Designing a minibinder against a LOG family protein

Our target is a LOG family protein from a Mollicutes bacterium: MNVLIISSASVNIDENYINIAKKISEFLATRKCDLIFGGSHLSMMGVCYQEFIKRNRQVYAFTNDAYVDELPKIKEAKPIVLRTTFDLKKAMFEKSDLIVCLAGGIGTLSELLSYIEERRINEKKTPIIIYDENDFYKYLTLQLEQMKNEKFINDEIIKTFQIVNNFEEFKKNFNILSLKESIII

Our starting minibinder, and first template, is: MIKAYVKKEPNGYWAIYIVDDKNRPLYQPYYLEGGFDEKEVKRFVKRVVKGPVEVIFDPNYKPQ

Folding the sequences together gives this model.
């Protein structure tokens, strides 16, 4: 199972976000998932990379030509280099079997919204889980409700993803998705 | 001298295998989309390997 973890390379963020990235990555790697990520050695992304590498998992780093100098800093990863952010997002989506979105900045939110839209229009219906332990995504949820109330979106968009508020909910949702994948073979 | 063996994969991507003087891998394979030309691929390898590197385009290369 290839898991795309959307997180951040931002430094100086609250240690709780680092601890969440570690906990989620440790669980997924122990469940023999492989990692798809944005290819940074920093912060949440770096922690995700290390937890999968420690457990001898495959790690795929999707990046563009502009960030080539970062690649030797994640030397155990398999880098996949494309020219544009658009091509990167599409390639990451197509390779993923599960998308897990953690807290992050504008790049994280851009990826999340792109994958929600891609799941809506694509034949491939990759599951999306948003990990929202700290109410980090409260205002995104309120914005989506406003869009729905004003009839710019409907419940079909809301059904493209699941929000989990703690680690026990995350594990439960992962186990359900894991069973469905085994039945499909 | 470090060597970078480069070939085109069936999916259209460039595969790049960077090895030391005893053919031991220094990195995991690098994959570049097929839209990069050979000059761009060489430039990429030289940015990753900060030192002397021989870039060899070998469509039949078999990694160890």
């Amino acid at each position: 199972m290839n898991v795309l973890i959307i997180s951040s390379a931002s430094v100086n963020i609250d240690e709780n976000y680092i601890n969440i990235a570690k906990k989620i990555s440790e669980f997924l790697a122990t469940r023999k998932c492989d990692l798809i990520f944005g290819g940074s050695h920093l912060s949440m992304m770096g922690v995700c990379y290390q937890e999968f590498i420690k457990r001898n998992r495959q790690v795929y780093a999707f990046t563009n030509d502009a960030y080539v100098d970062e690649l030797p800093k994640i030397k155990e990863a398999k880098p996949i280099v494309l020219r544009t952010t658009f091509d990167l997002k599409k390639a990451m989506f197509e390779k993923s079997d599960l998308i897990v979105c953690l807290a992050g900045g504008i790049g994280t939110l851009s990826e999340l919204l792109s994958y929600i839209e891609e799941r809506r229009i694509n034949e491939k219906k990759t599951p999306i889980i948003i990990y929202d332990e700290n109410d980090f995504y409260k205002y995104l949820t309120l914005q989506l409700e406003q869009m729905k109330n004003e009839k710019f979106i409907n419940d079909e968009i809301i059904k493209t993803f699941q929000i989990v508020n703690n680690f026990e909910e995350f594990k439960k949702n992962f186990n359900i998705l894991s069973l469905k994948e085994s039945i499909i073979i | 001298m470090i060597k970078a063996y480069v070939k085109k994969e069936p999916n259209g991507y460039w595969a790049i295998y960077i090895v030391d003087d005893k053919n031991r891998p220094l990195y995991q394979p690098y994959y570049l989309e097929g839209g990069f030309d050979e000059k761009e691929v060489k430039r990429f390898v030289k940015r990753v390997v900060k030192g002397p590197v021989e870039v060899i385009f070998d469509p039949n290369y078999k990694p160890q």

Every structure and every change in binding here comes from a computer model's assessment of predicted interfaces, not from measurement.

Candidate 1. We begin with F44→I in the binder's first helix, where phenylalanine rests against the target's V68, L71 and V81. This variant is thought to leave the binder better able to bind. Isoleucine touches target D65 and V68, while binder R47 gains a salt bridge to D69. The smaller side chain may let the helix settle more comfortably. This becomes the template.

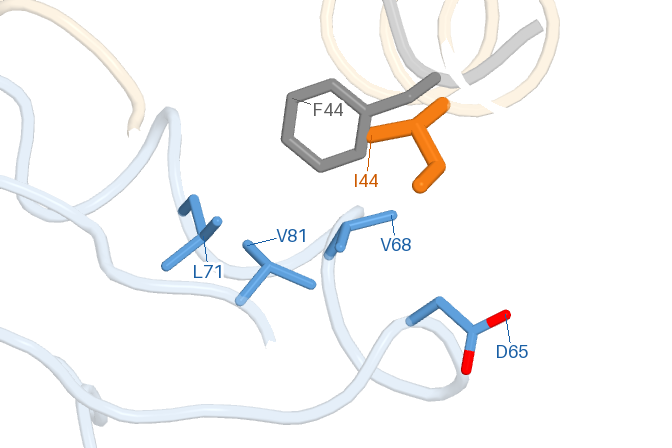
F44→I beside target D65, V68, L71 and V81, with the old side chain gray, the new one orange and target residues blue. Throughout, dashed lines are the polar contacts of just the one model drawn; only those that persist from model to model count as bonds in the text.

Candidate 2. Next come Y27→F and Y31→E. Loop residue Y27 touches target P72 and K75; Y31, in the binder's third strand, touches I80 and pairs its backbone with P79 and V81. Together, we note, the replacements improve predicted affinity. Those contacts survive, and E31 adds a salt bridge to target K78. Charge pairing may help, though we cannot separate the two changes. We carry both forward.

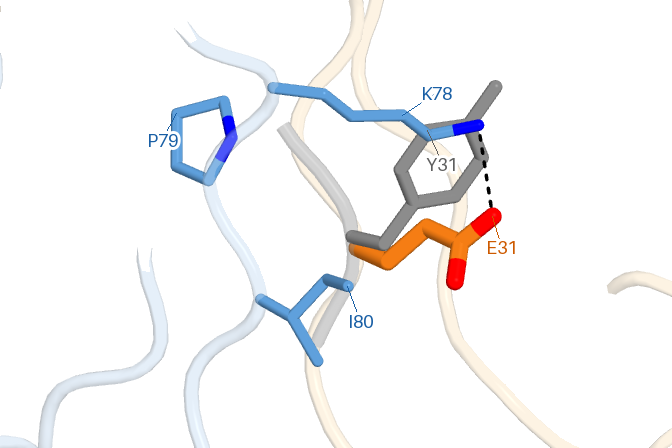
Y31→E with target K78, P79 and I80.

Candidate 3. Now take L26→W, L32→V and V48→W. L26 grazes target K75, L32 leans on V81, and helix residue V48 meets V68 and P72. Computed affinity declines steeply from the template. The model finds no convincing bound arrangement, so we have no new contacts to read. Tryptophan at 48 may crowd the target helix, but that is a guess. The template stands.

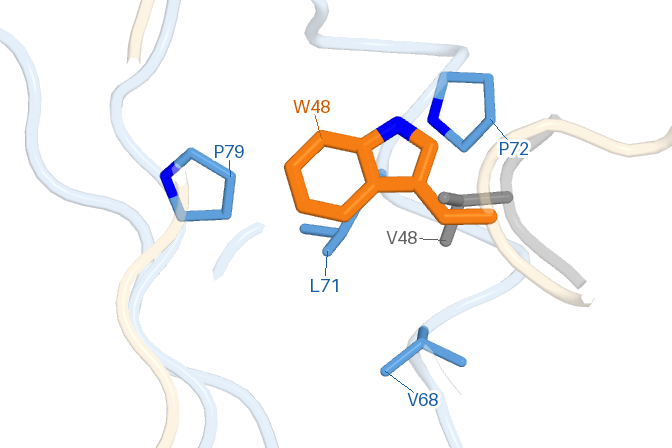
V48→W with target V68, L71, P72 and P79.

Candidate 4. Here we have Y30→M, E33→V, G35→D and V48→A. Y30 touches target L71 and P79. E33 pairs with V81's backbone and contacts L82 and R83, close to the acidic D87. G35's backbone hydrogen-bonds to R83, and V48 meets V68 and P72. Placed in the template, these shift predicted binding favorably. M30 additionally reaches target V81, V33 keeps the strand pairing, D35 forms a salt bridge with R83, and A48 retains V68. Moving the negative charge away from D87 while pairing it with R83 plausibly helps, although no replacement is isolated. All four enter the template.

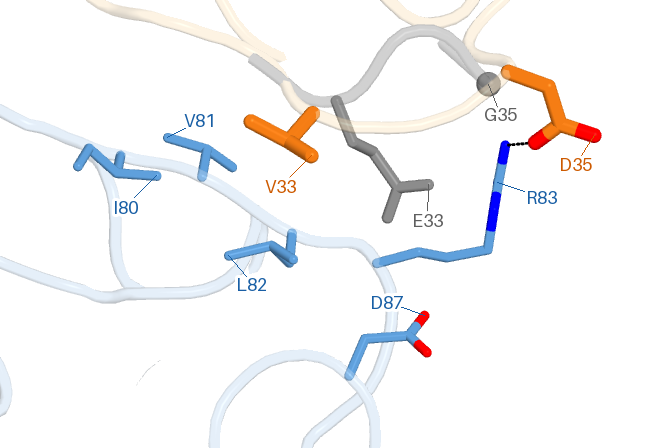
E33→V and G35→D with target I80, V81, L82, R83 and D87.

Candidate 5. Consider L26→Y, E31→P, L32→M and E40→L. L26 brushes target K75, E31 pairs with the P79 and V81 backbone, L32 touches V81, and helix residue E40 forms a salt bridge with R83. The modelled effect on binding is strongly negative. Y26 and M32 lie against the same partners, but P31 loses the bond to P79, as proline has no backbone NH to donate. L40 touches R83 without pairing its charge. Either loss could matter, and we keep the template.

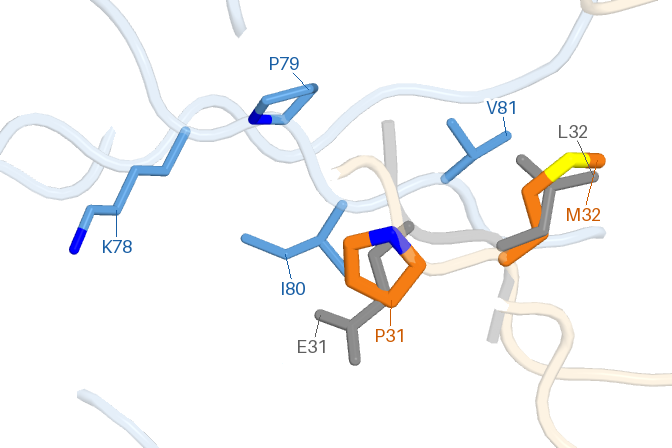
E31→P and L32→M with target K78, P79, I80 and V81.

Candidate 6. We turn to D35→Q, F36→D and R47→S. D35 pairs with the charge of target R83, F36 covers L82 and R83, and R47 touches V68 and hydrogen-bonds to D65's backbone. This variant is thought to be far less able to bind. Q35 merely touches R83, D36 has no lasting partner, and S47 hardly reaches the target helix. Binder E40 also loses its salt bridge. Shedding so much packing and charge pairing probably explains the result, and none of it is kept.

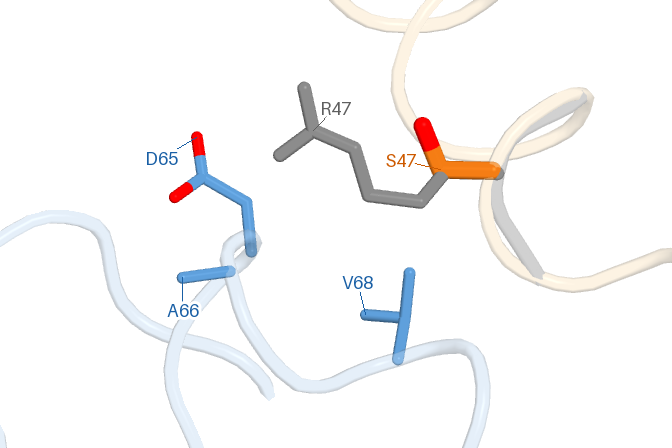
R47→S with target D65, A66 and V68.

Candidate 7. The replacements are P29→W and E31→Y. The backbone of loop residue P29 hydrogen-bonds to target K78, and E31 pairs with P79 and V81. Here, note, predicted affinity weakens sharply. No reliable complex emerges. Since the starting binder accommodates tyrosine at 31, suspicion falls on position 29, where proline may shape the approach to the strand. The template stays.

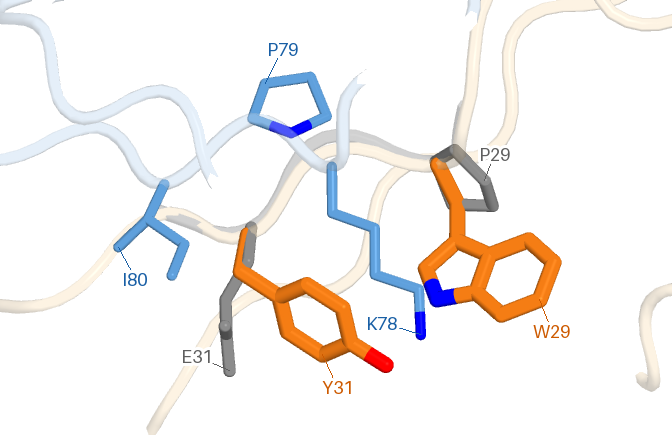
E31→Y and P29→W with target K78, P79 and I80.

Candidate 8. Now for F27→D and F36→Y. F27 spreads across target L71, P72, K75 and P79, while F36 covers L82 and R83. Computed affinity shows no real departure from the template. D27 exchanges its packing for a salt bridge with K75, and Y36 hydrogen-bonds to D65 and to R83's backbone. The polar gains may offset the lost nonpolar contact. We adopt neither.

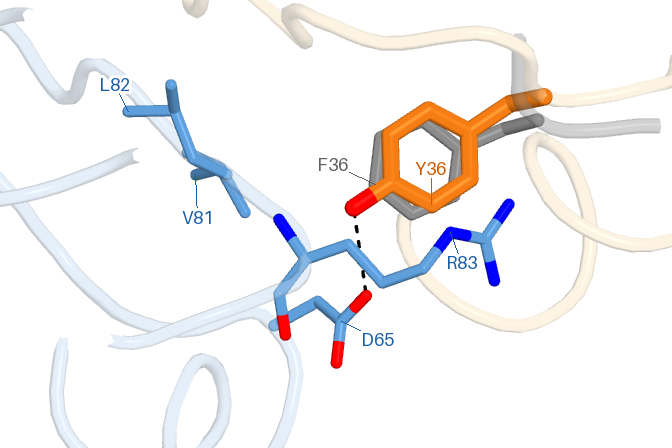
F36→Y with target D65, V81, L82 and R83.

Candidate 9. This time F36→Y comes with R43→N. F36 sits against target L82 and R83, and helix residue R43 forms a salt bridge with D65. Put into the template, the pair leaves predicted binding about where it was. Y36 again hydrogen-bonds to D65, while N43 loses steady contact. One partner for D65 may be substituting for another. The template is unchanged.

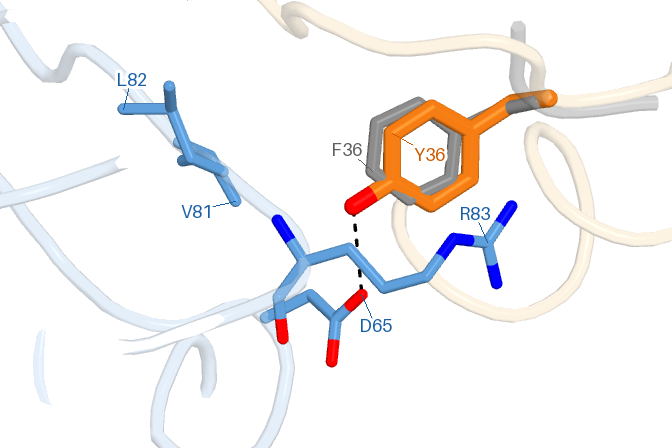
F36→Y beside target D65, V81, L82 and R83.

Candidate 10. We try E40→D alone, shortening the acid that pairs with target R83. The expected effect on binding is about neutral. D40 keeps that salt bridge, while binder D35 swaps its own for a backbone hydrogen bond to R83. Either acid seems to serve at 40, and the template retains glutamate.

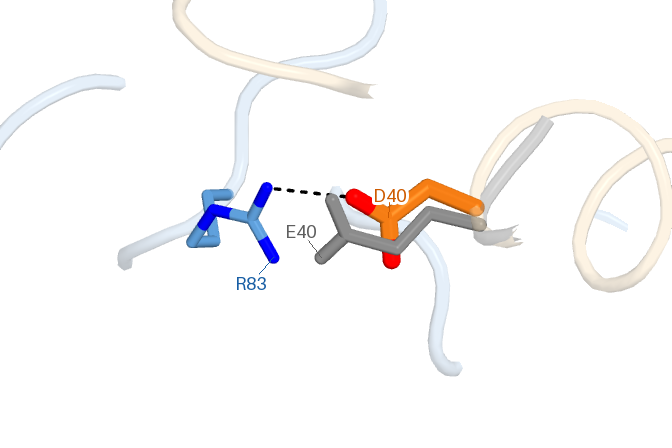
E40→D with target R83.

Candidate 11. K46→R changes a helix residue that has no stable contact with the target. This variant is thought to be about as able to bind as the template. Arginine finds no partner either, so a swap that preserves charge presumably goes unnoticed. We keep lysine.

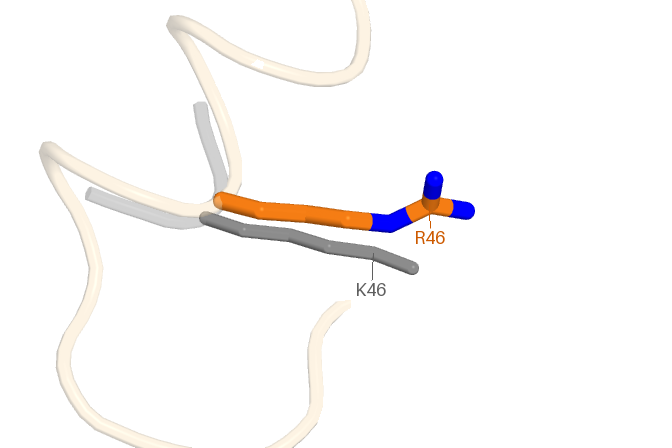
K46→R, with no target residue near enough to draw.

Candidate 12. Next are F36→L, E40→D and A48→K. These positions meet target L82 and R83, the charge of R83, and V68, respectively. We note a large drop in predicted affinity. The model cannot place this binder with confidence. Since E40→D alone is tolerated, the likelier causes are losing the ring at 36 or putting a long, charged lysine against nonpolar V68. We stay with the template.

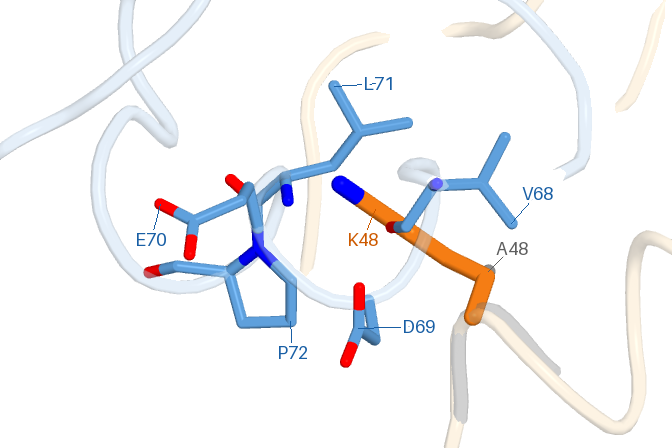
A48→K, laid onto the earlier design's pose, with target V68, D69, E70, L71 and P72.

Candidate 13. Take Q28→Y with M30→Y. Loop residue Q28 lies along target E76, A77 and K78 and hydrogen-bonds to the backbone of K75 and E76. M30 touches L71, P79 and V81. Computed affinity falls far below the template's. Y28 reaches target Q58 but loses E76, Y30 no longer touches V81, and binder F27 lets go of L71 and P79. Earlier templates carry Y30, so I suspect Y28, or the two rings together, of disturbing the loop. Neither is kept.

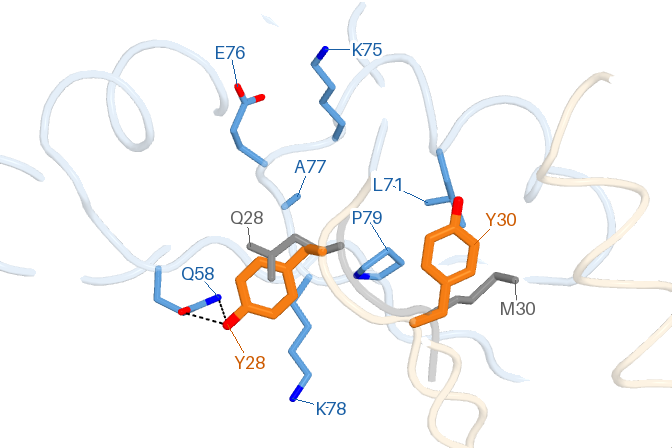
Q28→Y and M30→Y with target Q58, L71, K75, E76, A77, K78 and P79.

Candidate 14. L32→I alters a strand residue resting on target V81. Introduced into the template, it leaves modelled binding essentially in place. Isoleucine touches V81 too, and small gains and losses elsewhere appear to cancel. Leucine remains.

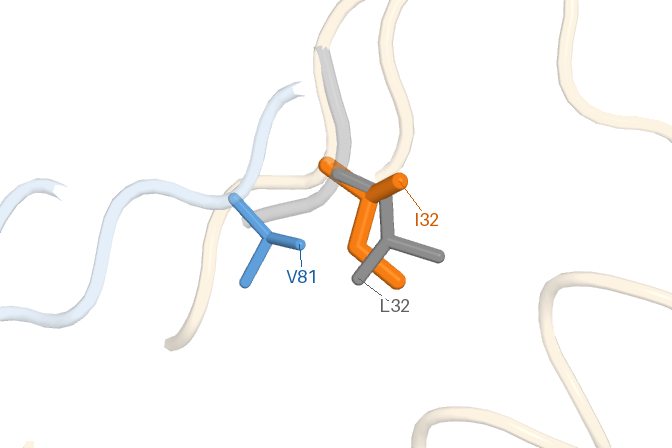
L32→I with target V81.

Candidate 15. Now we combine Q28→Y, E31→D, L32→V and F36→G. Q28 follows the target's K75 to K78 stretch, E31 pairs with P79 and V81, L32 touches V81, and F36 covers L82 and R83. The predicted effect on binding is heavily negative. D31 keeps the pairing and adds a salt bridge to K78, and V32 still meets V81. However, Y28 loses the hydrogen bond to E76, and G36 makes no steady contact. Those losses are the likelier causes. The template holds.

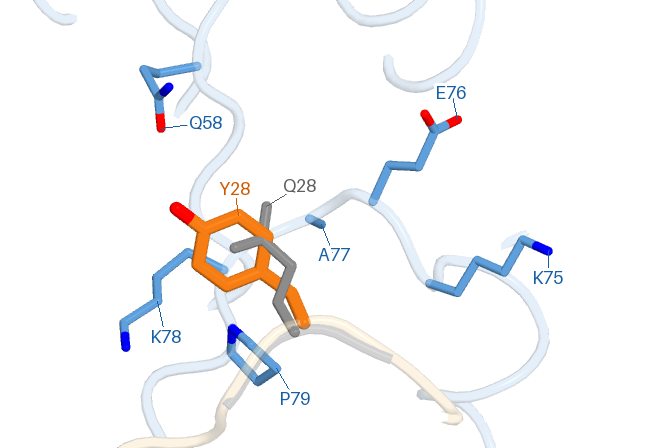
Q28→Y with target Q58, K75, E76, A77, K78 and P79.

Candidate 16. L32→Q puts a polar side chain where leucine meets target V81. The variant is thought to bind about as well as the template. Q32 touches I80 and pairs its backbone with V81, suggesting the strand can adjust without a nonpolar residue here. Binder Q28 also loses its hydrogen bond to E76, so that bond alone seems dispensable. We retain leucine.

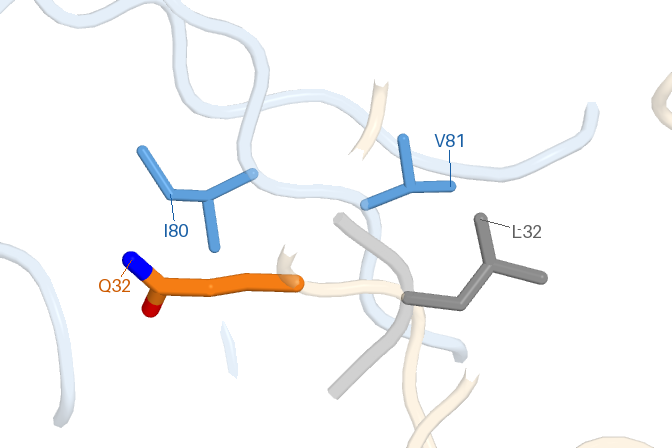
L32→Q with target I80 and V81.

Candidate 17. Here are L26→M, Q28→N, V33→T and E40→V. L26 skims target K75, Q28 bonds to the K75 and E76 backbone, V33 pairs with V81 and touches L82, and E40 pairs with R83. Predicted affinity, we note, weakens greatly. T33 preserves its contacts, but M26 and V40 have no steady partners. N28 bonds to E76 and A77, losing K75, and binder F27 leaves L71, P72 and P79. A displaced loop and the missing salt bridge could both contribute. We keep the template.

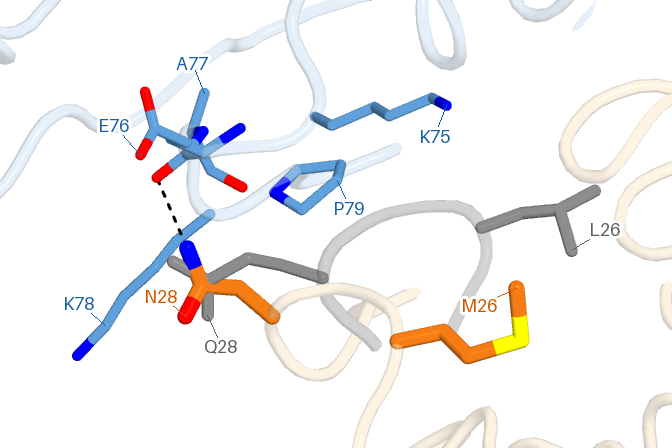
Q28→N and L26→M with target K75, E76, A77, K78 and P79.

Candidate 18. Consider A15→I, E40→D and V55→I. A15 and V55, in the binder's second and fourth strands, have no lasting target contact, while E40 pairs with R83. Computed affinity improves over the template. D40 keeps the salt bridge, and neither isoleucine engages the target, so the contacts do not explain the gain. Since E40→D alone is neutral, the isoleucines may help by firming up the binder's fold. We adopt all three.

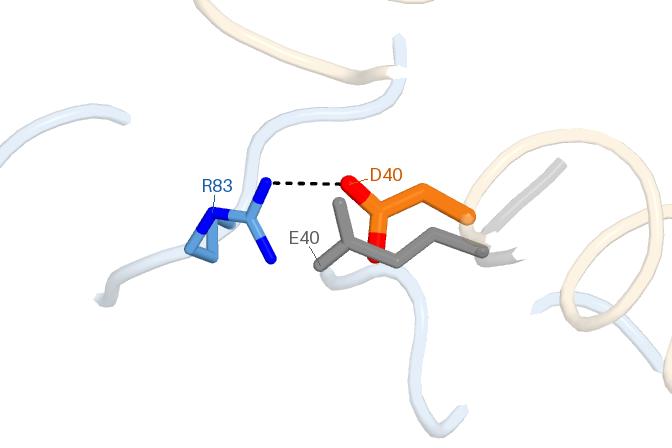
E40→D beside target R83.

That makes candidate 18 the best design, with a confidently modelled interface and a large predicted gain over the start: MIKAYVKKEPNGYWIIYIVDDKNRPLFQPMELVGDFDEKDVKRIVKRAVKGPVEIIFDPNYKPQ

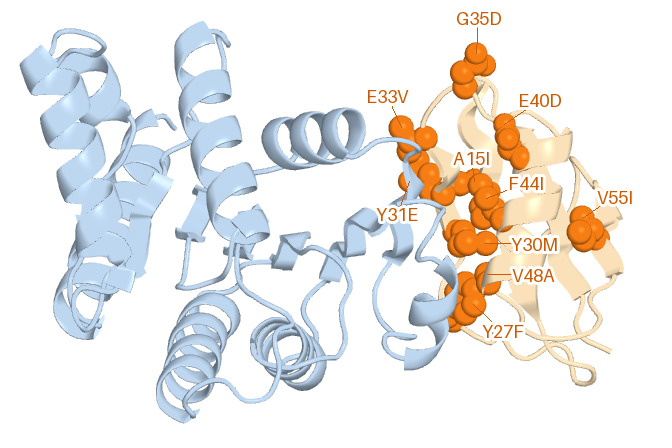
The final complex, target pale blue and binder pale orange, with side chains that differ from the start as orange spheres.

So what does this target want? The predictions favor a binder strand whose backbone at 31 and 33 pairs with target P79 and V81. They favor glutamate at 31, near K78, and valine at 33, where an acid sits close to D87. Position 32 accepts leucine, isoleucine or glutamine. Leading into the strand, the favored residues are F27, Q28, P29 and M30, along the target's L71, P72 and K75 to P79 surface, though aspartate at 27 is tolerated alongside Y36.

Beyond the strand, the predictions favor an aromatic ring at 36 and acids at 35 and 40 around target R83. On the binder helix, they favor compact nonpolar residues at 44 and 48 against V68, with arginines at 43 and 47 near D65. Isoleucines at 15 and 55 may support the fold.

The predictions argue against proline at 31, tryptophan at 29, replacing Q28, a large residue at 48, and removing the ring at 36 or the acid at 40. Each warning comes from combined replacements, so the individual blame remains an inference.